# Editing a nanobody against a Microgenomates carrier domain-containing protein

The target is a carrier domain-containing protein from the Microgenomates group.

Target sequence: MDQTAQSIYKRIAEIVSEVTGSELSDVTPSADLHEDLGMSEIEIAMLVSHIEDEFEILLPKREVKRMMNVFEPVRVANLVELVLEEV

Starting nanobody (both chains are numbered sequentially): QVQLQESGGGLVQAGGSLRLSCAASERTDSIYVMGWFRQAPGREREFLAQIFWSGGSTYYAESVKDRTTISRDNAKNTVYLEMNNLNADDTGIYFCAAYVRRYSSSRRRVNYWGQGTQVTVSS

The two are predicted to dock like this:
Amino acid sequence: MDQTAQSIYKRIAEIVSEVTGSELSDVTPSADLHEDLGMSEIEIAMLVSHIEDEFEILLPKREVKRMMNVFEPVRVANLVELVLEEV
Amino acid sequence: QVQLQESGGGLVQAGGSLRLSCAASERTDSIYVMGWFRQAPGREREFLAQIFWSGGSTYYAESVKDRTTISRDNAKNTVYLEMNNLNADDTGIYFCAAYVRRYSSSRRRVNYWGQGTQVTVSS
Repeated sequence: MDQTAQSIYKRIAEIVSEVTGSELSDVTPSADLHEDLGMSEIEIAMLVSHIEDEFEILLPKREVKRMMNVFEPVRVANLVELVLEEV
Repeated sequence: QVQLQESGGGLVQAGGSLRLSCAASERTDSIYVMGWFRQAPGREREFLAQIFWSGGSTYYAESVKDRTTISRDNAKNTVYLEMNNLNADDTGIYFCAAYVRRYSSSRRRVNYWGQGTQVTVSS
């Protein structure tokens, strides 16, 4: 992971930890938001809002909708790549 | 641990409707989401719809969204699927799925699947 991606990952991991109360060490790049981190619909909405504020971006609506599909994996690393594309 | 029992499958005429139900047999206050999938012979299992247990928000696969409805009855731990205007491509085994928080000490959810119910669409 390059230095920019690592910086984005660190900020996303902190946001996830804050939203969920999870230990920062549990928010690994491979962690799935639904199965591993147990994020609720409301917590995912909070996560999206905090990411958009932190990075001053708007995430594509189709990607936000995809994140709500619990049976489709969304890993922390996938969020990092999504943010990279928008910054 | 959690057992999911589908019902309502069988033979259906083309242009008709299917109405399936799936009950969770174990009492749990931690159902997060339930959903429906199907699998046609020789194909991969396909997502159809899901419903969040607490808020009732729904999400559908694009290919079926205009003729499909998912709903739930929280008191009965039961999810329902209605699909209209059936055709031969809708033939397959329909599976109920759930994510359940099994342990209060963990945020991790466990995924459970039903055994499936056969739906056959005839012309």

All structures and binding effects described here come from computational prediction, not from laboratory measurement.

## 1. Met34→Trp

Met34→Trp in CDR1 gives a predicted loss against the starting design, our first reference. The methionine only grazes target Phe71, and with tryptophan the nanobody cannot be placed reliably. This position usually points into the antibody core, so the bulky indole may disturb the fold beneath the loops.

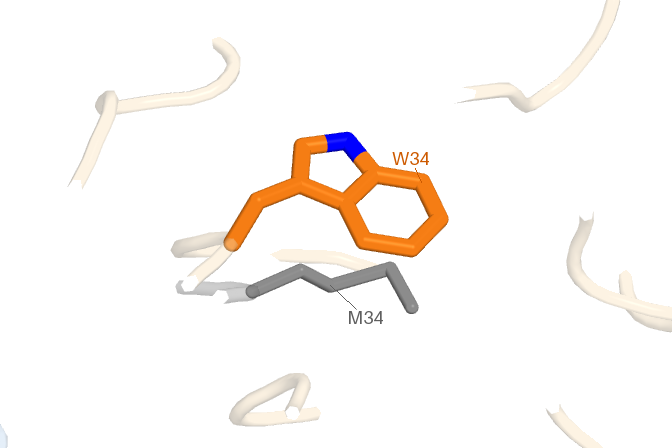
Met34→Trp, with the old side chain gray and the new one orange; target residues, blue in other close-ups, are too distant to appear. Dashes in these pictures mark polar contacts in a single prediction; the text follows the consensus of the predictions, so the two can differ.

## 2. Arg109→Ser

With Arg109→Ser in CDR3, the nanobody is predicted to bind more weakly. The arginine shares a main-chain hydrogen bond with target Glu35, rests against target Gly38 and bonds to that glycine's backbone. The variant has no dependable binding mode, perhaps because this reference needs the glycine contacts and serine is too short to supply them.

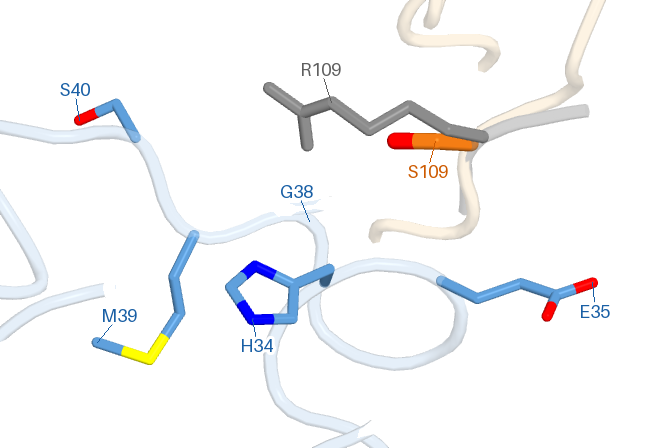
Arg109→Ser beside target His34, Glu35, Gly38, Met39 and Ser40.

## 3. Asn111→Thr

Asn111→Thr in CDR3 brings a large predicted gain and becomes the reference. Where asparagine merely brushes target Phe71, threonine packs against the ring and hydrogen-bonds to target Glu35. Its methyl and hydroxyl groups seem well matched to a site between an aromatic ring and a carboxylate. Elsewhere, binder Tyr99 gains contacts with target His34, while binder Tyr32 lets go of target Met39, Ser40 and Val70.

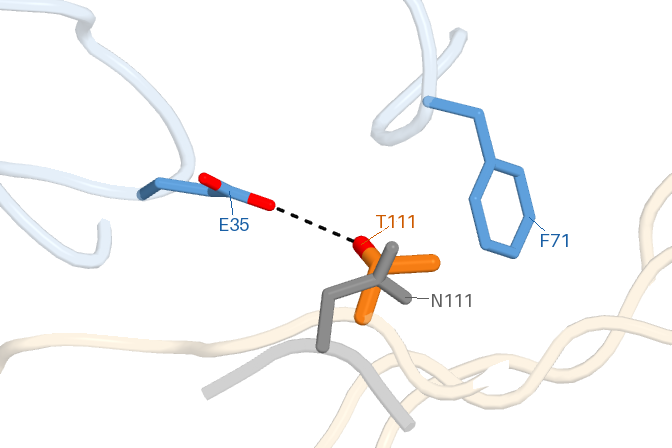
Asn111→Thr with target Glu35 and Phe71.

## 4. Phe52→Arg

Computed binding goes down with Phe52→Arg in CDR2. Phenylalanine lies against target Glu41 and Val70. Arginine adds a salt bridge to that glutamate and a hydrogen bond to the target's Met68 backbone, but gives up the valine, and binder Ser57 loses its own bond to the glutamate. The new polar contacts apparently do not repay what is lost.

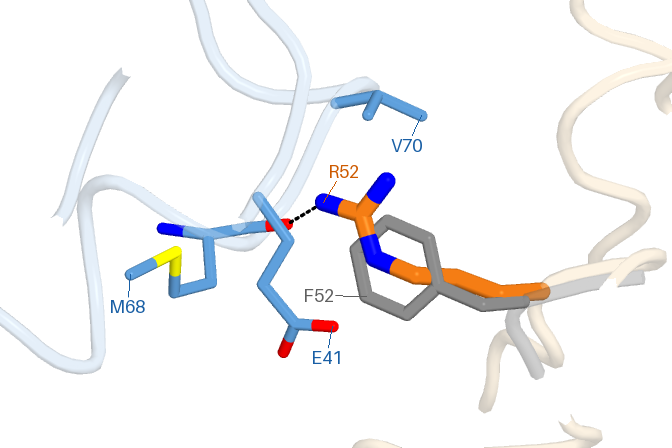
Phe52→Arg near target Glu41, Met68 and Val70.

## 5. Gly35→Met + Arg109→His + Val110→Asn

Gly35→Met + Arg109→His + Val110→Asn, spanning CDR1 and CDR3, underperforms badly in silico. In the reference, binder Gly35 and Val110 only skim target Phe71 and Glu35, respectively, while Arg109 holds target Glu35 and Gly38. No trustworthy complex emerges for the variant. Methionine could crowd the space that glycine leaves open, but the three effects cannot be separated.

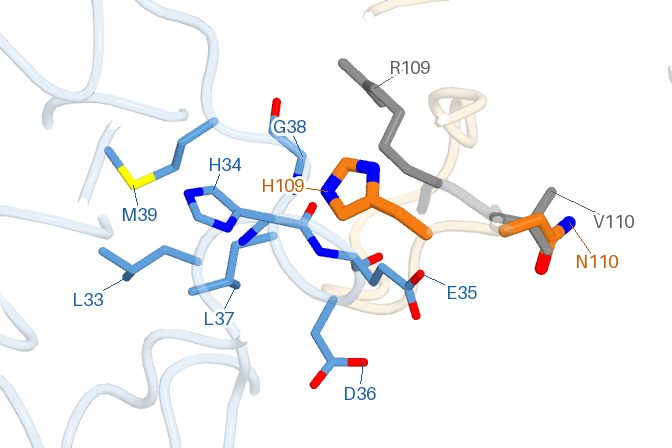
Arg109→His + Val110→Asn, laid onto the earlier design's pose, alongside target residues Leu33 through Met39.

## 6. Arg107→Lys

Arg107→Lys in CDR3 causes a large predicted loss. The arginine hydrogen-bonds to the target backbone at Thr20, Leu37 and Gly38, leans on that threonine and forms a salt bridge with target Glu43. Lysine keeps the charge, yet the nanobody's placement becomes uncertain. The site probably needs the flat guanidinium group, which spreads its hydrogen-bond donors over a wider span than a single amine can.

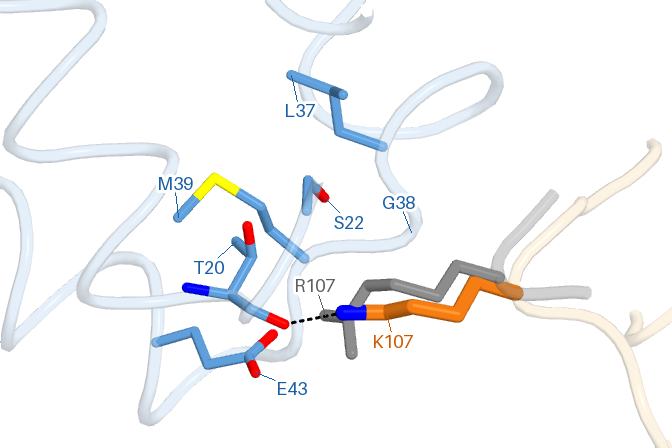
Arg107→Lys among target Thr20, Ser22, Leu37, Gly38, Met39 and Glu43.

## 7. Tyr99→Arg

The CDR3 variant Tyr99→Arg is predicted to bind far more weakly. Tyrosine covers target His34, Val70 and Phe71 and bonds to the histidine's backbone, whereas arginine offers only a hydrogen bond to the valine's backbone. Binder Thr111 also loses its bond to target Glu35, although binder Tyr32 regains target Met39 and Ser40. A charged group is likely a poor substitute for nonpolar packing here.

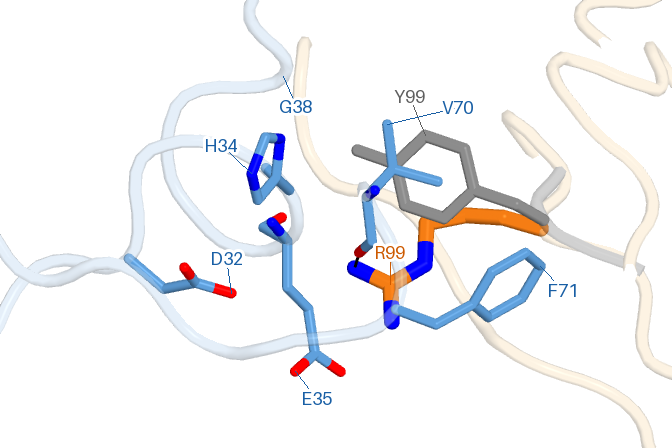
Tyr99→Arg with nearby target residues, including His34, Glu35, Val70 and Phe71.

## 8. Val33→Ala

Val33→Ala in CDR1 outperforms the reference in silico and is carried forward. Valine presses on target Val70 and Phe71, while alanine hardly reaches either. Reduced contact does not itself explain a gain, though the smaller side chain might let these target residues settle more comfortably against the rest of the nanobody.

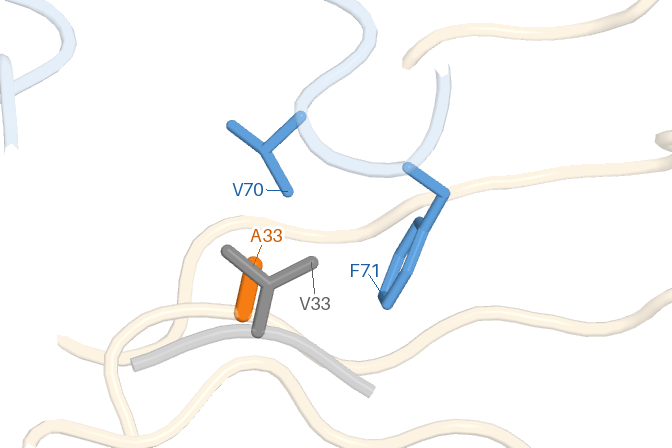
Val33→Ala next to target Val70 and Phe71.

## 9. Gln50→Thr

Computed binding goes down sharply with Gln50→Thr in CDR2. Glutamine hydrogen-bonds to the target backbone at Met68 and Val70 and sits against target Phe71. With threonine, no convincing bound arrangement is found. Although also polar, it presumably lacks the reach to do the job of glutamine's amide, which can both donate and accept hydrogen bonds.

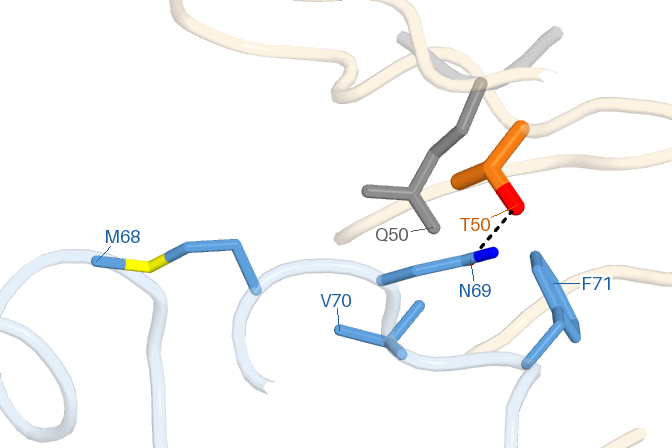
Gln50→Thr facing target Met68, Asn69, Val70 and Phe71.

## 10. Tyr59→Asn

Tyr59→Asn in CDR2 leaves computed binding essentially unchanged, so the reference keeps tyrosine. The tyrosine bonds to target Glu41 and rests on target Met68. Asparagine instead lies against target Lys65 and bonds to its backbone. This looks like an even trade, suggesting that the position does not require an aromatic ring.

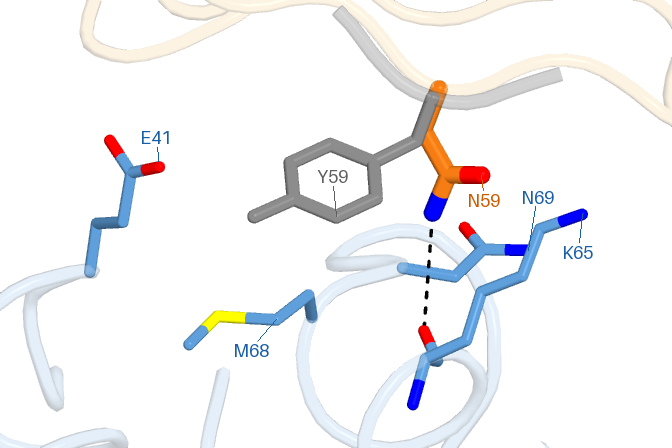
Tyr59→Asn with target Glu41, Lys65, Met68 and Asn69.

## 11. Gln50→Arg

A large predicted loss follows from Gln50→Arg in CDR2. Glutamine's bonds to the target's Met68 and Val70 backbone give way to a complex too uncertain to interpret. Since shorter threonine and longer, charged arginine both fare poorly, the site seems to demand something close to glutamine's length and neutral amide.

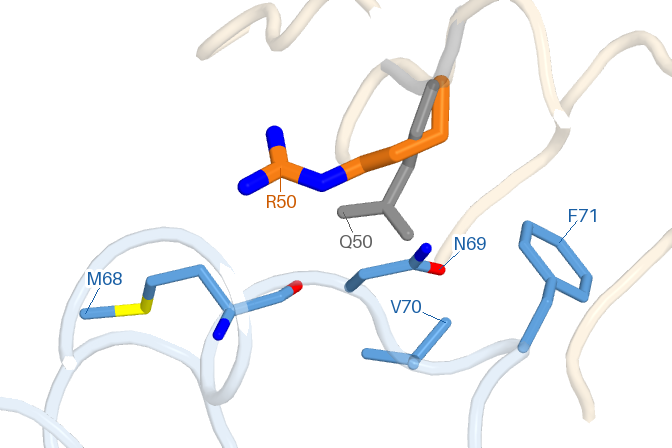
Gln50→Arg, superimposed on the earlier design's pose, with target Met68, Asn69, Val70 and Phe71.

## 12. Tyr32→Asn

With Tyr32→Asn in CDR1, the nanobody is predicted to bind more tightly, and this variant becomes the reference. Tyrosine has no persistent contact with the target by this stage, and neither does asparagine. The contacts therefore leave the gain unexplained, although an effect on loop shape is possible.

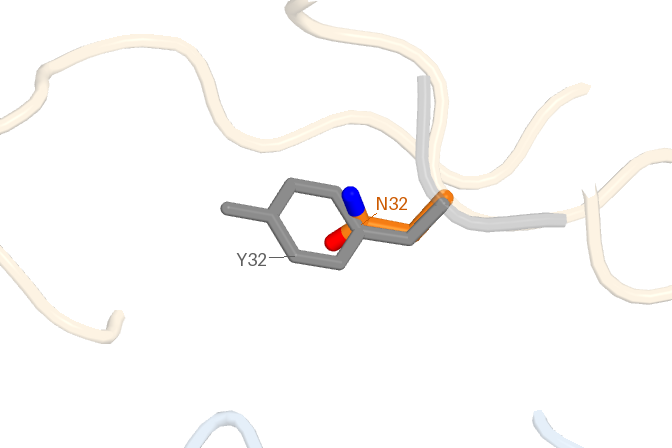
Tyr32→Asn, with no target residue near enough to be drawn.

## 13. Thr111→Lys

Thr111→Lys in CDR3 underperforms in silico. Threonine bonds to target Glu35 through both its backbone and its side chain, while touching target Phe71. Lysine lies against both residues, replaces those hydrogen bonds with a salt bridge and bonds to the phenylalanine's backbone. That sounds attractive, but immobilizing and partly desolvating a long, charged side chain may cost more than seating a compact threonine.

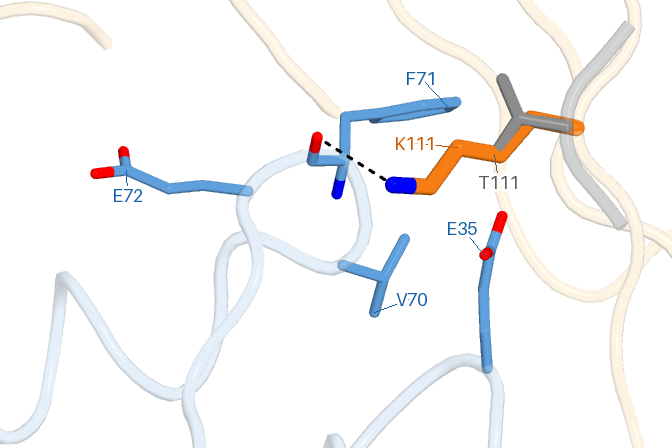
Thr111→Lys beside target Glu35, Val70, Phe71 and Glu72.

## 14. Arg109→Ser

Arg109→Ser, now in the CDR3 of the updated reference, again gives a predicted loss. This time the complex is interpretable: serine keeps the main-chain bond to target Glu35 but loses arginine's packing and hydrogen bond at target Gly38. New contacts from binder Phe52 to target Met68 and from binder Tyr99 to the target's Met39 backbone appear insufficient to compensate.

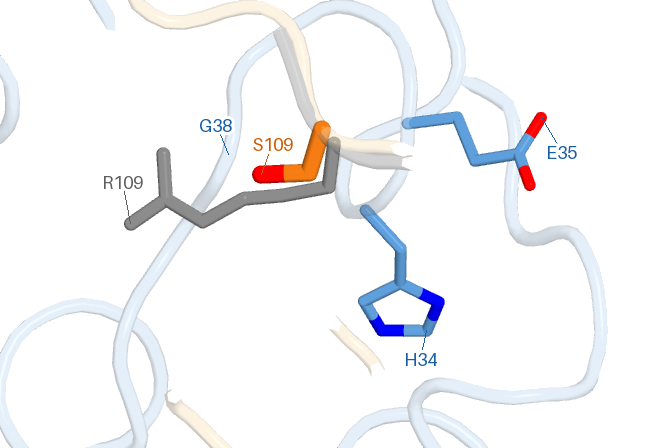
Arg109→Ser with target His34, Glu35 and Gly38.

## 15. Tyr59→Ile + Tyr99→Leu + Arg109→Ser

Computed binding goes up with Tyr59→Ile + Tyr99→Leu + Arg109→Ser, and all three edits enter the reference. In CDR2, isoleucine drops tyrosine's bond to target Glu41 and packs against target Lys65 as well as Met68. In CDR3, leucine still lies on target His34 and Val70, but loses target Phe71 and the bond to the histidine's backbone. Serine retains only the main-chain bond to target Glu35.

Elsewhere, binder Asn32 bonds to the target's Met39 backbone, binder Ala33 and Gln50 close in on target Val70, and binder Phe47 leaves target Asn69. Because the serine edit alone is unfavorable, the aliphatic residues may be offsetting it or changing its effect, but only the combination can be credited.

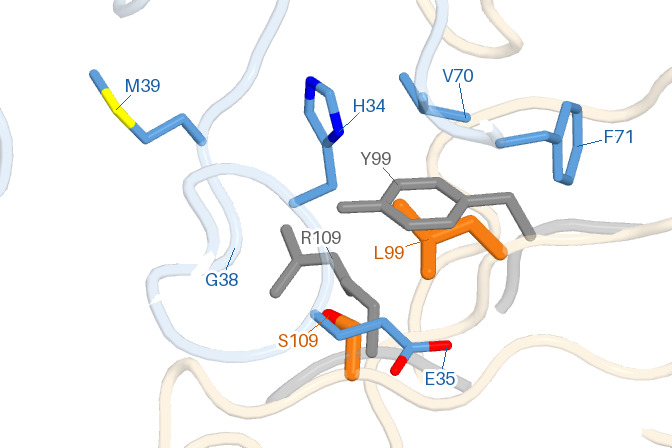
Tyr99→Leu + Arg109→Ser among target His34, Glu35, Gly38, Met39, Val70 and Phe71.

## 16. Phe52→Lys

The CDR2 variant Phe52→Lys is predicted to bind much more weakly. The phenyl ring spans target Glu41, Met68 and Val70, while lysine makes only glancing contact with the glutamate and valine. Binder Ala33 and Gln50 also slip off target Val70, and binder Asn32 loses target Met39, despite some new packing at target Asn69 and Phe71. As with arginine, a nearby acid seems to be no reason to trade this ring for a positive charge.

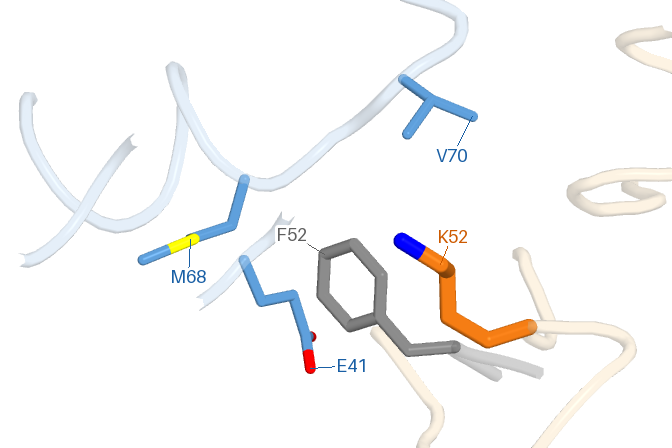
Phe52→Lys near target Glu41, Met68 and Val70.

## 17. Gly35→Thr + Ile59→Asp + Arg107→Leu

Gly35→Thr + Ile59→Asp + Arg107→Leu, one edit in each CDR, produces a large predicted loss. The variant has no reliable placement, so any explanation rests on the old contacts. Threonine adds bulk near target Phe71, aspartate puts a charge where isoleucine meets target Lys65 and Met68, and leucine cannot reproduce arginine's polar network. The last is a plausible cause given variant 6, but it is not isolated here.

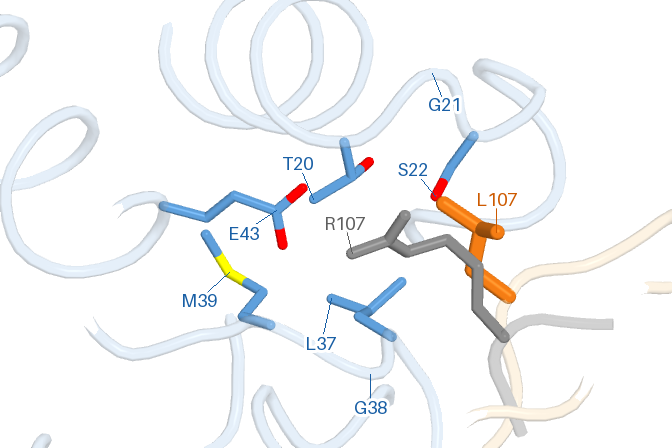
Arg107→Leu with surrounding target residues, including Thr20, Leu37, Gly38 and Glu43.

## 18. Ser109→Thr

Ser109→Thr in CDR3 underperforms in silico, so serine stays. Threonine preserves the main-chain bond to target Glu35 and adds a hydrogen bond to the target's His34 backbone. However, binder Asn32, Ala33 and Leu99 lose their respective contacts with target Met39, Val70 and His34. The branched side chain may shift the nanobody enough to outweigh its extra bond.

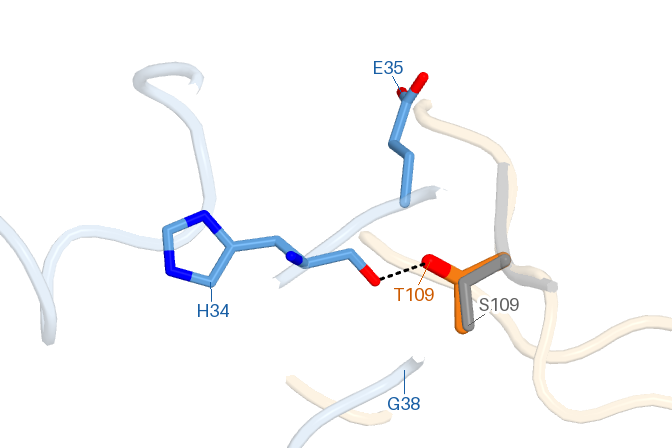
Ser109→Thr beside target His34, Glu35 and Gly38.

## The final design and what the target wants

The best design is variant 15, which carries Tyr32→Asn + Val33→Ala + Tyr59→Ile + Tyr99→Leu + Arg109→Ser + Asn111→Thr. It is predicted to bind far more tightly than the starting nanobody, and its interface is modelled with confidence.

Final sequence: QVQLQESGGGLVQAGGSLRLSCAASERTDSINAMGWFRQAPGREREFLAQIFWSGGSTIYAESVKDRTTISRDNAKNTVYLEMNNLNADDTGIYFCAALVRRYSSSRRSVTYWGQGTQVTVSS

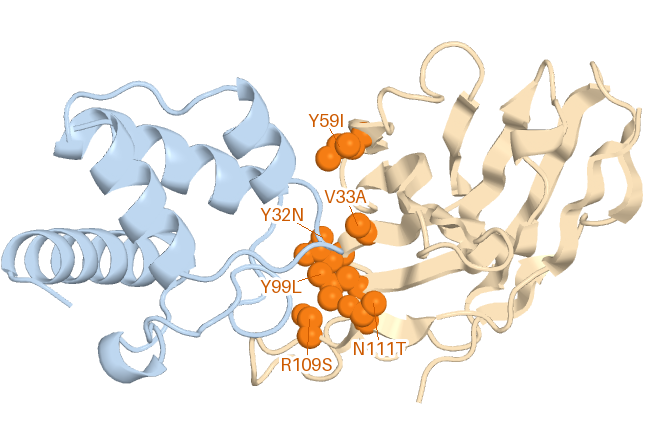
The final complex, with the target pale blue, the binder pale orange and side chains that differ from the start as orange spheres.

The predictions favor a close, uncharged fit around target Met68, Val70 and Phe71. On the binder, that means a hydrophobic ring at 52, glutamine at 50 to bond with the target backbone, a small residue at 33 and a side chain that packs well, such as leucine or tyrosine, at 99. Binder Phe37 and Ala97 also line this patch but are untested.

Along the target's acidic loop and neighboring helices, the predictions favor precise hydrogen bonding. Binder Arg107 ties together the target backbone and Glu43, while compact Thr111 bridges target Glu35 and Phe71. Binder position 109 holds target Glu35 through its main chain, with serine succeeding only alongside Ile59 and Leu99. Position 59 appears fairly tolerant, and asparagine is preferred to tyrosine at 32 for unclear reasons.

The edits to avoid, by these predictions, are positive charges at binder positions 50, 52, 99 and 111, shortening Gln50, swapping Arg107 even for lysine, and adding bulk at 34 or possibly 35. Although the target is acidic, an extra salt bridge or hydrogen bond tends not to improve computed binding when it displaces contacts that already fit.